These notes follow one small designed protein, a 94-residue minibinder, through a series of swaps against a 2Fe-2S ferredoxin-type domain-containing protein from Bacillales. Ferredoxin-type domains are best known for holding an iron–sulfur cluster that carries electrons. Nothing here was measured in a laboratory: the structures were computed, and each effect was called from how favorably a structure prediction model rated the interface.

Target sequence: MGKFNIHVQPDNRTIESKEGNSILDIASQNGVKIKVGCKGGGCGICKIQVLEGEVERGITSRSVLSLEEIEQGYALSCKAEPKSDVVITYNRK

Starting binder sequence: SKKVEELTGEEELKLMKKFLKKKGMTIKEFMKYMEKKKGPMSLEENAALNAATYWMINNGLLGEAEEEDIEELREIRTKKYGKKILEELNELAR

In silico complex, binder last:
Amino acid sequence: MGKFNIHVQPDNRTIESKEGNSILDIASQNGVKIKVGCKGGGCGICKIQVLEGEVERGITSRSVLSLEEIEQGYALSCKAEPKSDVVITYNRK
Amino acid sequence: SKKVEELTGEEELKLMKKFLKKKGMTIKEFMKYMEKKKGPMSLEENAALNAATYWMINNGLLGEAEEEDIEELREIRTKKYGKKILEELNELAR
């Protein structure tokens, strides 16, 4: 039930989370251009890397994120919600 | 106790059809359901998500995704499913 800061490294911006909104929702609302795909957890296009902090990952197909990727901090921004202040990066191309 | 990553594309399609019939959903309705779904995903739901995602990739339904990313994803996913399964998915979605 908290509001957390999301520091987006490529953009050098900090945006504020909203309970019940995914990181992708917050990014879109604030003009941060994380790639958008299916929004259902199945395509992987919205993949980000959590560099600091914790997220609740939500529904994620194991065909999209391996256990190794999860250990490295990868998450699908369309499903992930912060559990703390976080620092994220993503592919901008 | 079978894991979703052990399923063939045909097995995923069969599970998807079973799930959609049980729920009375189209593929599009299922994807909207999965956008909002929280909590754990059943084997049937995961299989359906994978198959429905393949359908979306091939029908231009990935919103703002860059063409290069869509093409890369299509190439990878086509190795598992192929054109025959896509034809069945398109029929199911009609």
């Amino acid at each position: 039930m908290g509001k957390f800061n999301i520091h987006v490294q490529p953009d050098n911006r900090t945006i504020e989370s909203k309970e019940g909104n995914s990181i992708l929702d917050i990014a879109s609302q604030n003009g941060v251009k994380i790639k958008v795909g299916c929004k259902g957890g199945g395509c992987g296009i919205c993949k980000i890397q959590v560099l600091e902090g914790e997220v609740e990952r939500g529904i994620t197909s194991r065909s999209v994120l391996s256990l190794e990727e999860i250990e490295q901090g990868y998450a699908l921004s369309c499903k992930a919600e912060p559990k703390s202040d976080v620092v994220i990066t993503y592919n901008r191309k | 106790s079978k894991k979703v990553e052990e399923l063939t594309g045909e097995e995923e399609l069969k599970l998807m059809k079973k799930f959609l019939k049980k729920k009375g959903m189209t593929i599009k309705e299922f994807m909207k359901y999965m956008e909002k779904k929280k909590g754990p995903m059943s084997l049937e739901e995961n299989a359906a998500l994978n198959a429905a995602t393949y359908w979306m990739i091939n029908n231009g339904l990935l919103g703002e995704a860059e063409e290069e990313d869509i093409e890369e994803l299509r190439e990878i996913r086509t190795k598992k499913y192929g054109k025959k399964i896509l034809e069945e998915l398109n029929e199911l979605a009609r």

The starting design sat on a surface made of target loops, running from Lys35 to Ile45 and from Gly58 to Val64, with Lys79 at the edge. The binder's third helix lay in the middle: Asn46 and Asn50 hydrogen-bonded to the target's Ser61, while Leu49 and Thr53 rested on its glycine-rich stretch, Gly40 to Gly42. On one side, the binder's Glu5 paired with the target's Arg62, and Lys37 and Met41 covered its Ile59. On the other, Asp69 paired with the target's Lys35, Leu73 touched Cys43 and Ile45, and Arg77 hydrogen-bonded to the backbone of Gly42 and Cys43. Each mutant below was compared with the baseline, meaning the best design up to that point.

The first mutant put arginine in place of Met56, on the third helix. Met56 had only grazed the target's Cys38. With this swap in place, the binder was predicted to bind the target better, and it became the baseline. Arg56 lay against Cys38 and hydrogen-bonded to its backbone, something methionine's nonpolar side chain could not do. That probably outweighed the loss of some contacts at the edge, with the target's Lys79 and Glu81.

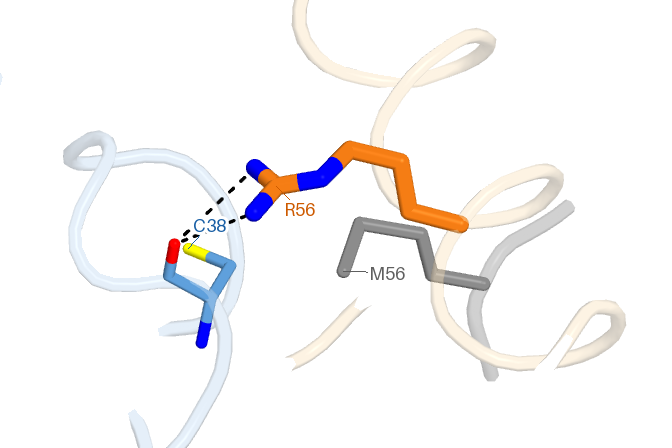
Arginine in place of Met56, with the old side chain in gray, the new one in orange and the target's Cys38 in blue. Dashes in these pictures mark polar contacts in a single prediction; the text counts only contacts that most of the models share.

The next mutant carried four swaps: glutamate in place of Asn46, serine in place of Thr53, aspartate in place of Glu64 and tyrosine in place of Ala65. In the baseline, Asn46 hydrogen-bonded to the target's Ser61 and to the backbone of Arg62, Thr53 packed on Cys38, Gly42 and Cys43, Glu64 formed a salt bridge with Lys39, and Ala65 lay near Val36 and Gly37. The thing to know about this set is that it was predicted to weaken the interaction severely, so the baseline stood. The model did not settle on a reliable placement for the mutant, so its new contacts cannot be read, nor the blame divided among the four.

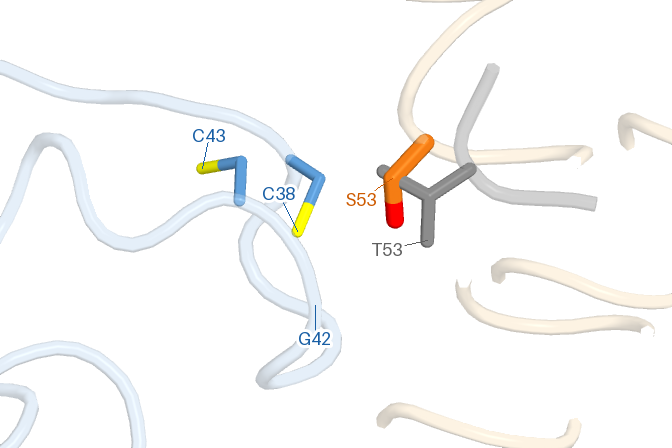
Serine in place of Thr53, beside the target's Cys38, Gly42 and Cys43.

Then came proline in place of Gly39, in a loop. Gly39, with no side chain, had hardly reached the target's Ile59. The mutant behaved in the model as an improved binder and became the baseline. Pro39 packed on both Gly58 and Ile59, and the likely reason is simple: proline offers a nonpolar surface that glycine lacks.

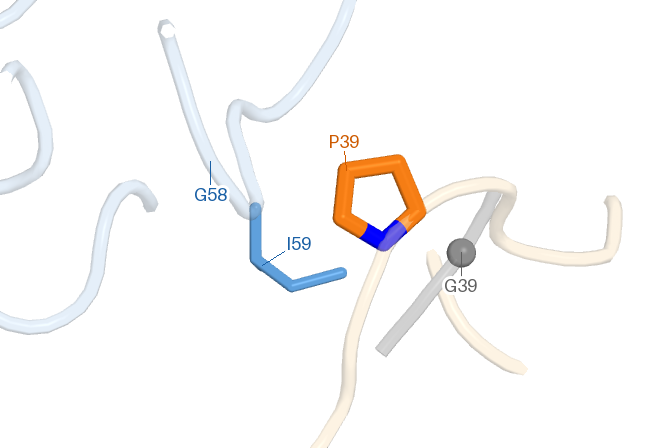
Proline in place of Gly39, beside the target's Gly58 and Ile59.

Two loop swaps followed together: tyrosine in place of Glu5, which had formed a salt bridge with the target's Arg62, and tryptophan in place of Lys37, which had rested on Ile59. With both in place, the binder was predicted to bind the target much worse, and the baseline was kept. The whole binder shifted on the target. Tyr5 found new neighbors in Ile59, Thr60 and Ser61, but Trp37 held no lasting contact, and Met34 and Pro39 both came away from Ile59. The new contacts apparently did not repay that loss.

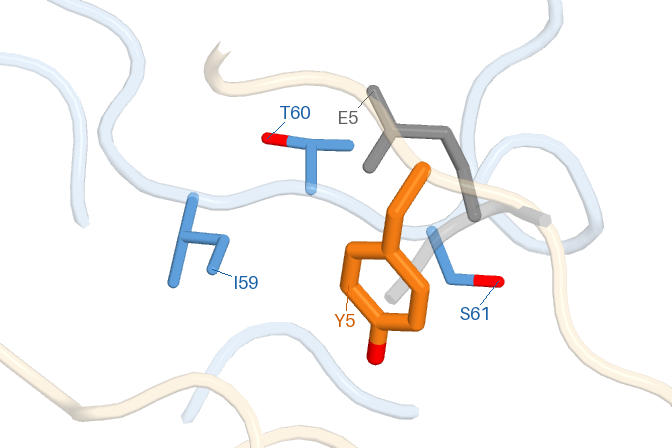
Tyrosine in place of Glu5, with the old binder laid onto the new pose, beside the target's Ile59, Thr60 and Ser61.

The next mutant had phenylalanine in place of Tyr81, on the fourth helix, a residue with no steady contact with the target. The thing to know about this swap is that it was predicted to weaken the interaction greatly, so the baseline stayed. Phe81 did not touch the target either. Thr53 lost its contact with Cys38, and Leu62 its contact with Gly37, but these small changes do not explain so large a drop.

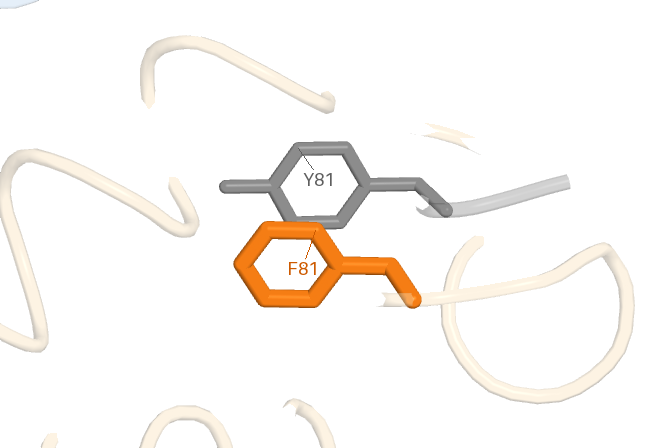
Phenylalanine in place of Tyr81, where no target residue is close enough to be drawn.

Next, tyrosine in place of Lys3 was paired with aspartate in place of Asn50. Lys3 had no steady contact with the target, while Asn50 hydrogen-bonded to Ser61 and Ser63. This mutant behaved in the model as an improved binder and became the baseline. Tyr3 packed on the target's Arg62, Glu5 now packed there too, and Asp50 kept both serine hydrogen bonds. An aromatic ring and an added negative charge both plausibly suit a surface near an arginine, though the two swaps were not separated. This mutant also lost the same two contacts, at Cys38 and Gly37, as the one before it, so losing them need not be ruinous.

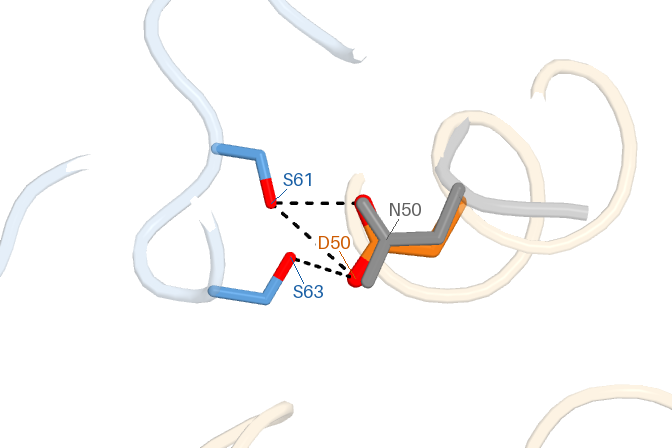
Aspartate in place of Asn50, beside the target's Ser61 and Ser63.

The following mutant had tryptophan in place of Thr53 and glutamine in place of Glu64. Thr53 packed on the target's Gly42 and Cys43; Glu64 packed on Val36 and formed a salt bridge with Lys39. With these swaps, the binder was predicted to bind the target much worse, and the baseline held. Trp53 spread over Cys38, Gly40 and Gly42, while uncharged Gln64 kept Val36 but lost the salt bridge. Contacts from Tyr3, Met34 and Asn46 disappeared as well, perhaps because the bulky tryptophan disturbed the fit.

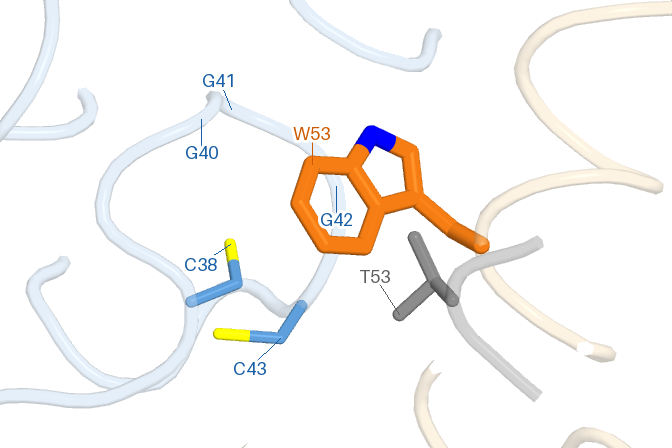
Tryptophan in place of Thr53, beside the target's Cys38, Gly40, Gly41, Gly42 and Cys43.

Then tyrosine in place of Met41 was combined with leucine in place of Asn46. Met41 packed on the target's Ile59; Asn46 hydrogen-bonded to Ser61 and to the backbone of Arg62. The thing to know about this pair is that it was predicted to weaken the interaction badly, and the baseline stayed. Tyr41 covered Gly58 and Ile59, and Leu46 moved onto Ile59, but Lys37 and Pro39 lost their hold there. Leucine's side chain cannot hydrogen-bond, which probably hurt beside a polar serine.

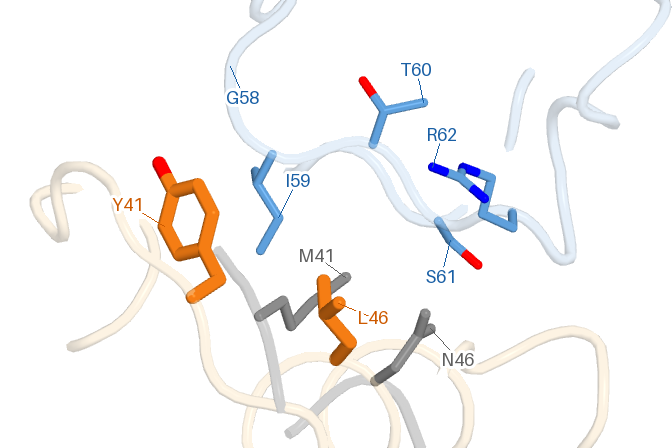
Tyrosine in place of Met41 and leucine in place of Asn46, beside the target's Gly58, Ile59, Thr60, Ser61 and Arg62.

Another fourfold mutant had valine in place of Met41, isoleucine in place of Thr53, asparagine in place of Ala65 and valine in place of Arg77. Met41 covered the target's Ile59, Thr53 packed on Gly42 and Cys43, Ala65 skimmed Val36, Gly37 and Ile45, and Arg77 hydrogen-bonded to the backbone of Gly42 and Cys43. The mutant behaved in the model as a badly compromised binder, and the baseline was kept. Its placement was again too uncertain to read contacts from. Valine could not have replaced the hydrogen bonds of Arg77, but no single swap can be held responsible.

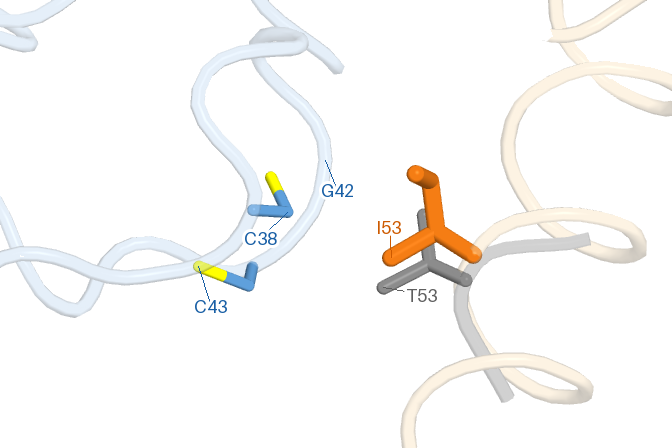
Isoleucine in place of Thr53, with the variant laid onto the earlier design's pose, beside the target's Cys38, Gly42 and Cys43.

Tyrosine in place of Glu5 returned, now with threonine in place of Pro39. Glu5 packed on the target's Arg62 and formed a salt bridge with it; Pro39 packed on Gly58 and Ile59. With both swaps, the binder was predicted to bind the target worse, and the baseline remained. Tyr5 still packed on Arg62 but without the salt bridge, and Thr39 scarcely met Ile59. Threonine is more polar than proline, so it probably suited that nonpolar spot less well.

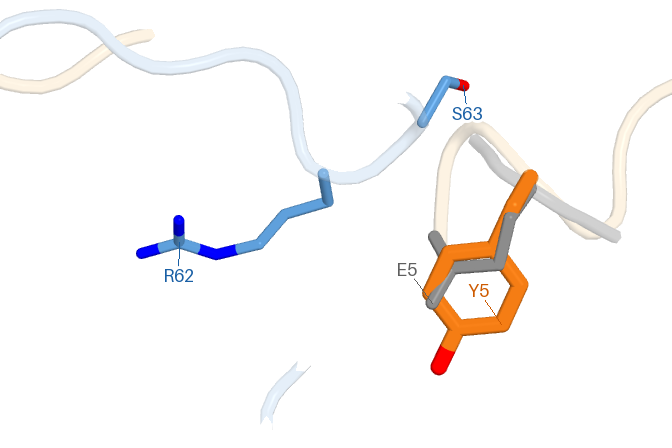
Tyrosine in place of Glu5, beside the target's Arg62 and Ser63.

A single swap came next: glutamate in place of Asp69, on the fourth helix. Asp69 formed a salt bridge with the target's Lys35 and packed on both Lys35 and Ile45. The thing to know about this swap is that it was predicted to weaken the interaction, so the baseline stood. Glu69 kept the salt bridge but lost Ile45. The charge was the same and only the length differed, so the shorter acid probably fitted better.

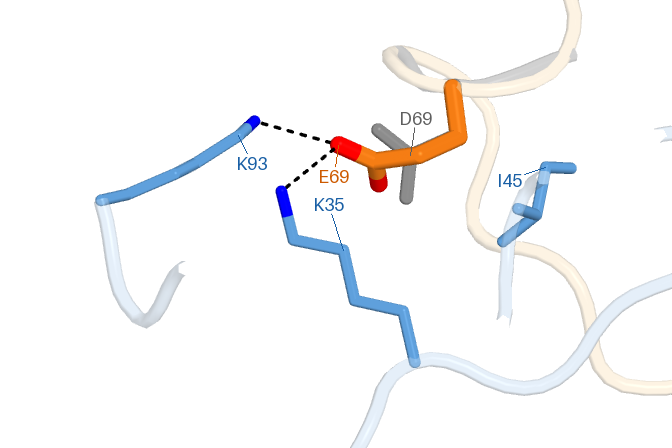
Glutamate in place of Asp69, beside the target's Lys35, Ile45 and Lys93.

The next mutant combined arginine in place of Glu5, tyrosine in place of Glu35, proline in place of Arg56 and lysine in place of Arg77. Glu5 was paired with the target's Arg62, Glu35 skimmed Lys79, Arg56 held Cys38, and Arg77 held the backbone of Gly42 and Cys43. The mutant behaved in the model as a severely compromised binder, and the baseline was kept. The binder shifted; Tyr35 gained Lys39, but Pro56 and Lys77 made no steady contact and Arg5 barely met Arg62. Two like charges facing each other there may have contributed.

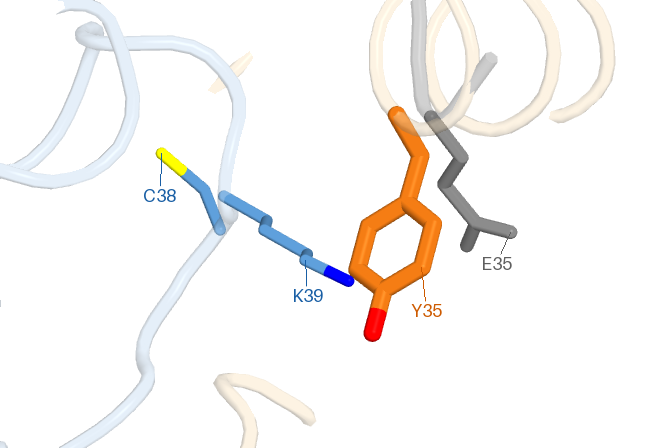
Tyrosine in place of Glu35, with the old binder laid onto the new pose, beside the target's Cys38 and Lys39.

Four more swaps came together: lysine in place of Gly63, valine in place of Leu73, phenylalanine in place of Arg77 and, again, phenylalanine in place of Tyr81. Leu73 packed on the target's Cys43 and Ile45, and Arg77 hydrogen-bonded to the backbone of Gly42 and Cys43; Gly63 and Tyr81 had no steady contact. With this set, the binder was predicted to bind the target better, and it became the baseline. Phe77 packed on Cys43 and Val64, while Val73 kept only Ile45. A nonpolar ring plausibly suits that patch, but the gain belongs to the set.

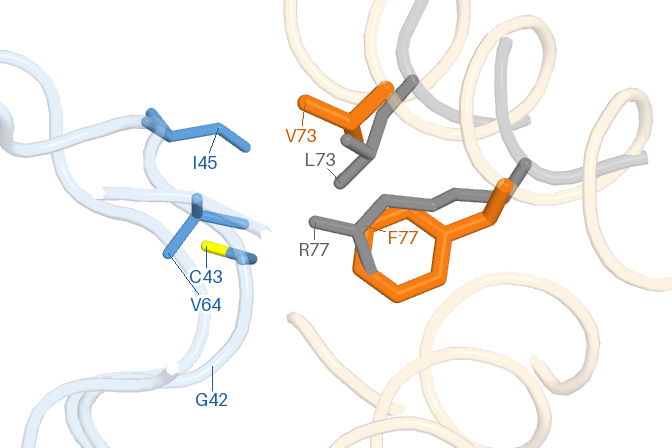
Phenylalanine in place of Arg77 and valine in place of Leu73, beside the target's Gly42, Cys43, Ile45 and Val64.

Position 56 was then revisited, with tyrosine in place of Arg56, which packed on the target's Cys38 and hydrogen-bonded to its backbone. The thing to know about this swap is that it was predicted to weaken the interaction, so the baseline stayed. Tyr56 made no steady contact, and Val4 and Met34 lost theirs with Arg62 and Ile59. New contacts at Lys39 and Lys79 apparently did not compensate for the lost anchor.

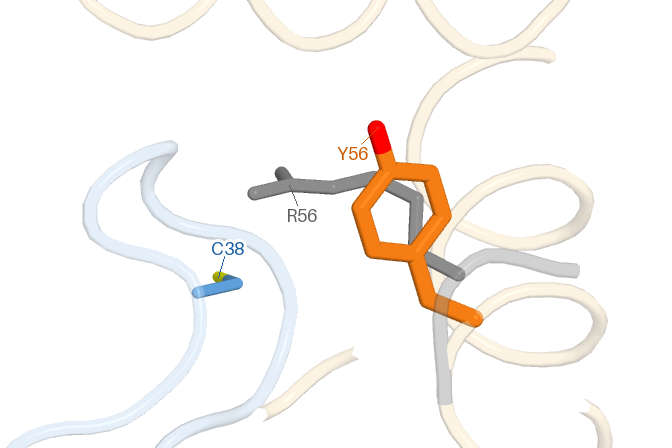
Tyrosine in place of Arg56, beside the target's Cys38.

Leucine in place of Glu5 was tried alone. Glu5 packed on the target's Arg62 and formed a salt bridge with it. The mutant behaved in the model as a binder about equivalent to the baseline, which was left unchanged. Leu5 packed on Ser63 instead, so the salt bridge was probably not decisive.

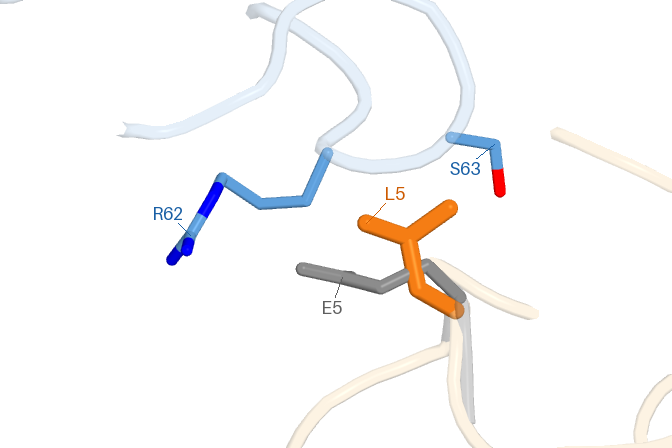
Leucine in place of Glu5, beside the target's Arg62 and Ser63.

Another single swap put isoleucine in place of Leu62, a loop residue that packed on the target's Gly37 and Cys38. With it, the binder was predicted to bind the target about equally well, and the baseline was kept. Ile62 made the same two contacts, as might be expected from a side chain of the same size and greasiness.

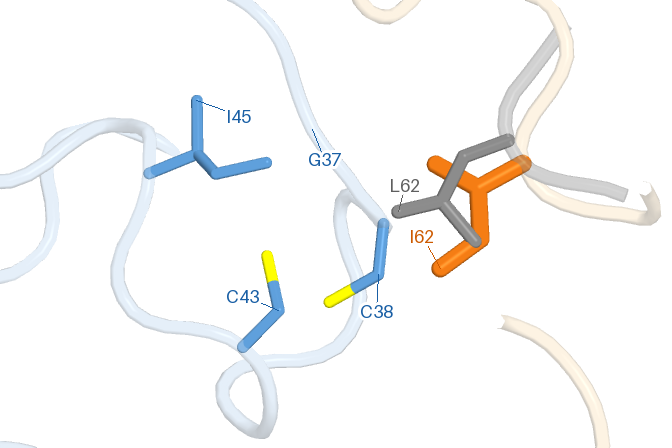
Isoleucine in place of Leu62, beside the target's Gly37, Cys38, Cys43 and Ile45.

The next mutant had valine in place of Met34, on the second helix, where methionine packed on the target's Ile59. The thing to know about this swap is that it was predicted to weaken the interaction, so the baseline stood. Val34 hardly touched Ile59, probably because its side chain is shorter, and a new contact between Leu49 and Ser61 did not make up for it.

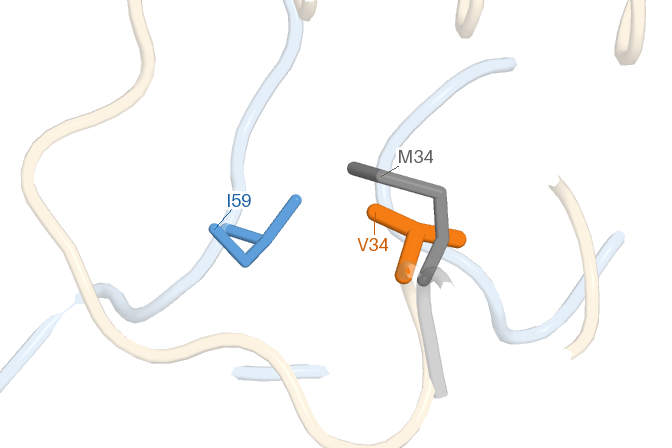
Valine in place of Met34, beside the target's Ile59.

The best design was therefore the mutant that brought in Phe77, and it was predicted to bind far better than the start. It carried eight changes: Tyr3, Pro39, Asp50, Arg56, Lys63, Val73, Phe77 and Phe81.

Final binder sequence: SKYVEELTGEEELKLMKKFLKKKGMTIKEFMKYMEKKKPPMSLEENAALDAATYWRINNGLLKEAEEEDIEEVREIFTKKFGKKILEELNELAR

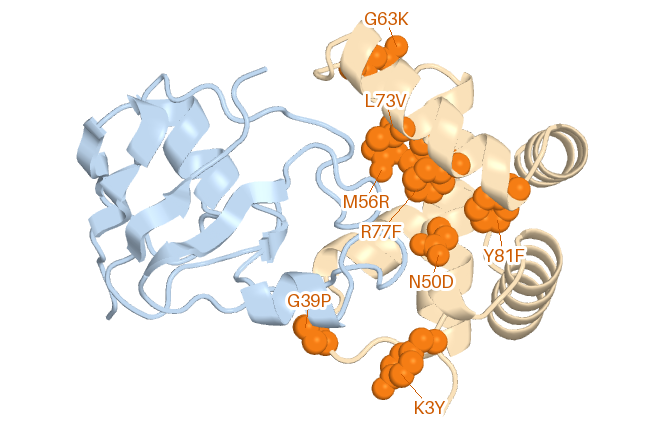
The whole final complex, with the target in pale blue, the binder in pale orange, and the side chains that differ from the start as orange spheres.

What does this target want from a binder? The predictions favor a nonpolar cover over its Ile59, with a long methionine at 34 and proline at 39; methionine at 41 also belongs there, though its replacements were only tried in company. Beside Cys38 they favor arginine at 56, the clearest single lesson, since it helped alone and tyrosine in its place hurt alone. Near Ser61 and Ser63 they favor small polar or acidic side chains, asparagine at 46 and aspartate at 50. At Lys35 they favor aspartate at 69 over the longer glutamate.

Other lessons are softer. Threonine at 53, against the glycine-rich loop, and glutamate at 64, near Lys39, look worth keeping, since every mutant that changed them fared much worse, but always with other swaps. Phenylalanine at 77 and tyrosine at 3 came in with successful sets and were never tested alone. Positions 5 and 62 tolerated leucine and isoleucine, respectively. The main things to avoid are greasy side chains where Ser61 needs a polar partner, bulk against the glycines, and short or polar side chains over Ile59. Position 81 adds a caution: the same phenylalanine was predicted to do great harm alone, yet it sat in a set that helped, so a swap away from the interface should be judged in its context.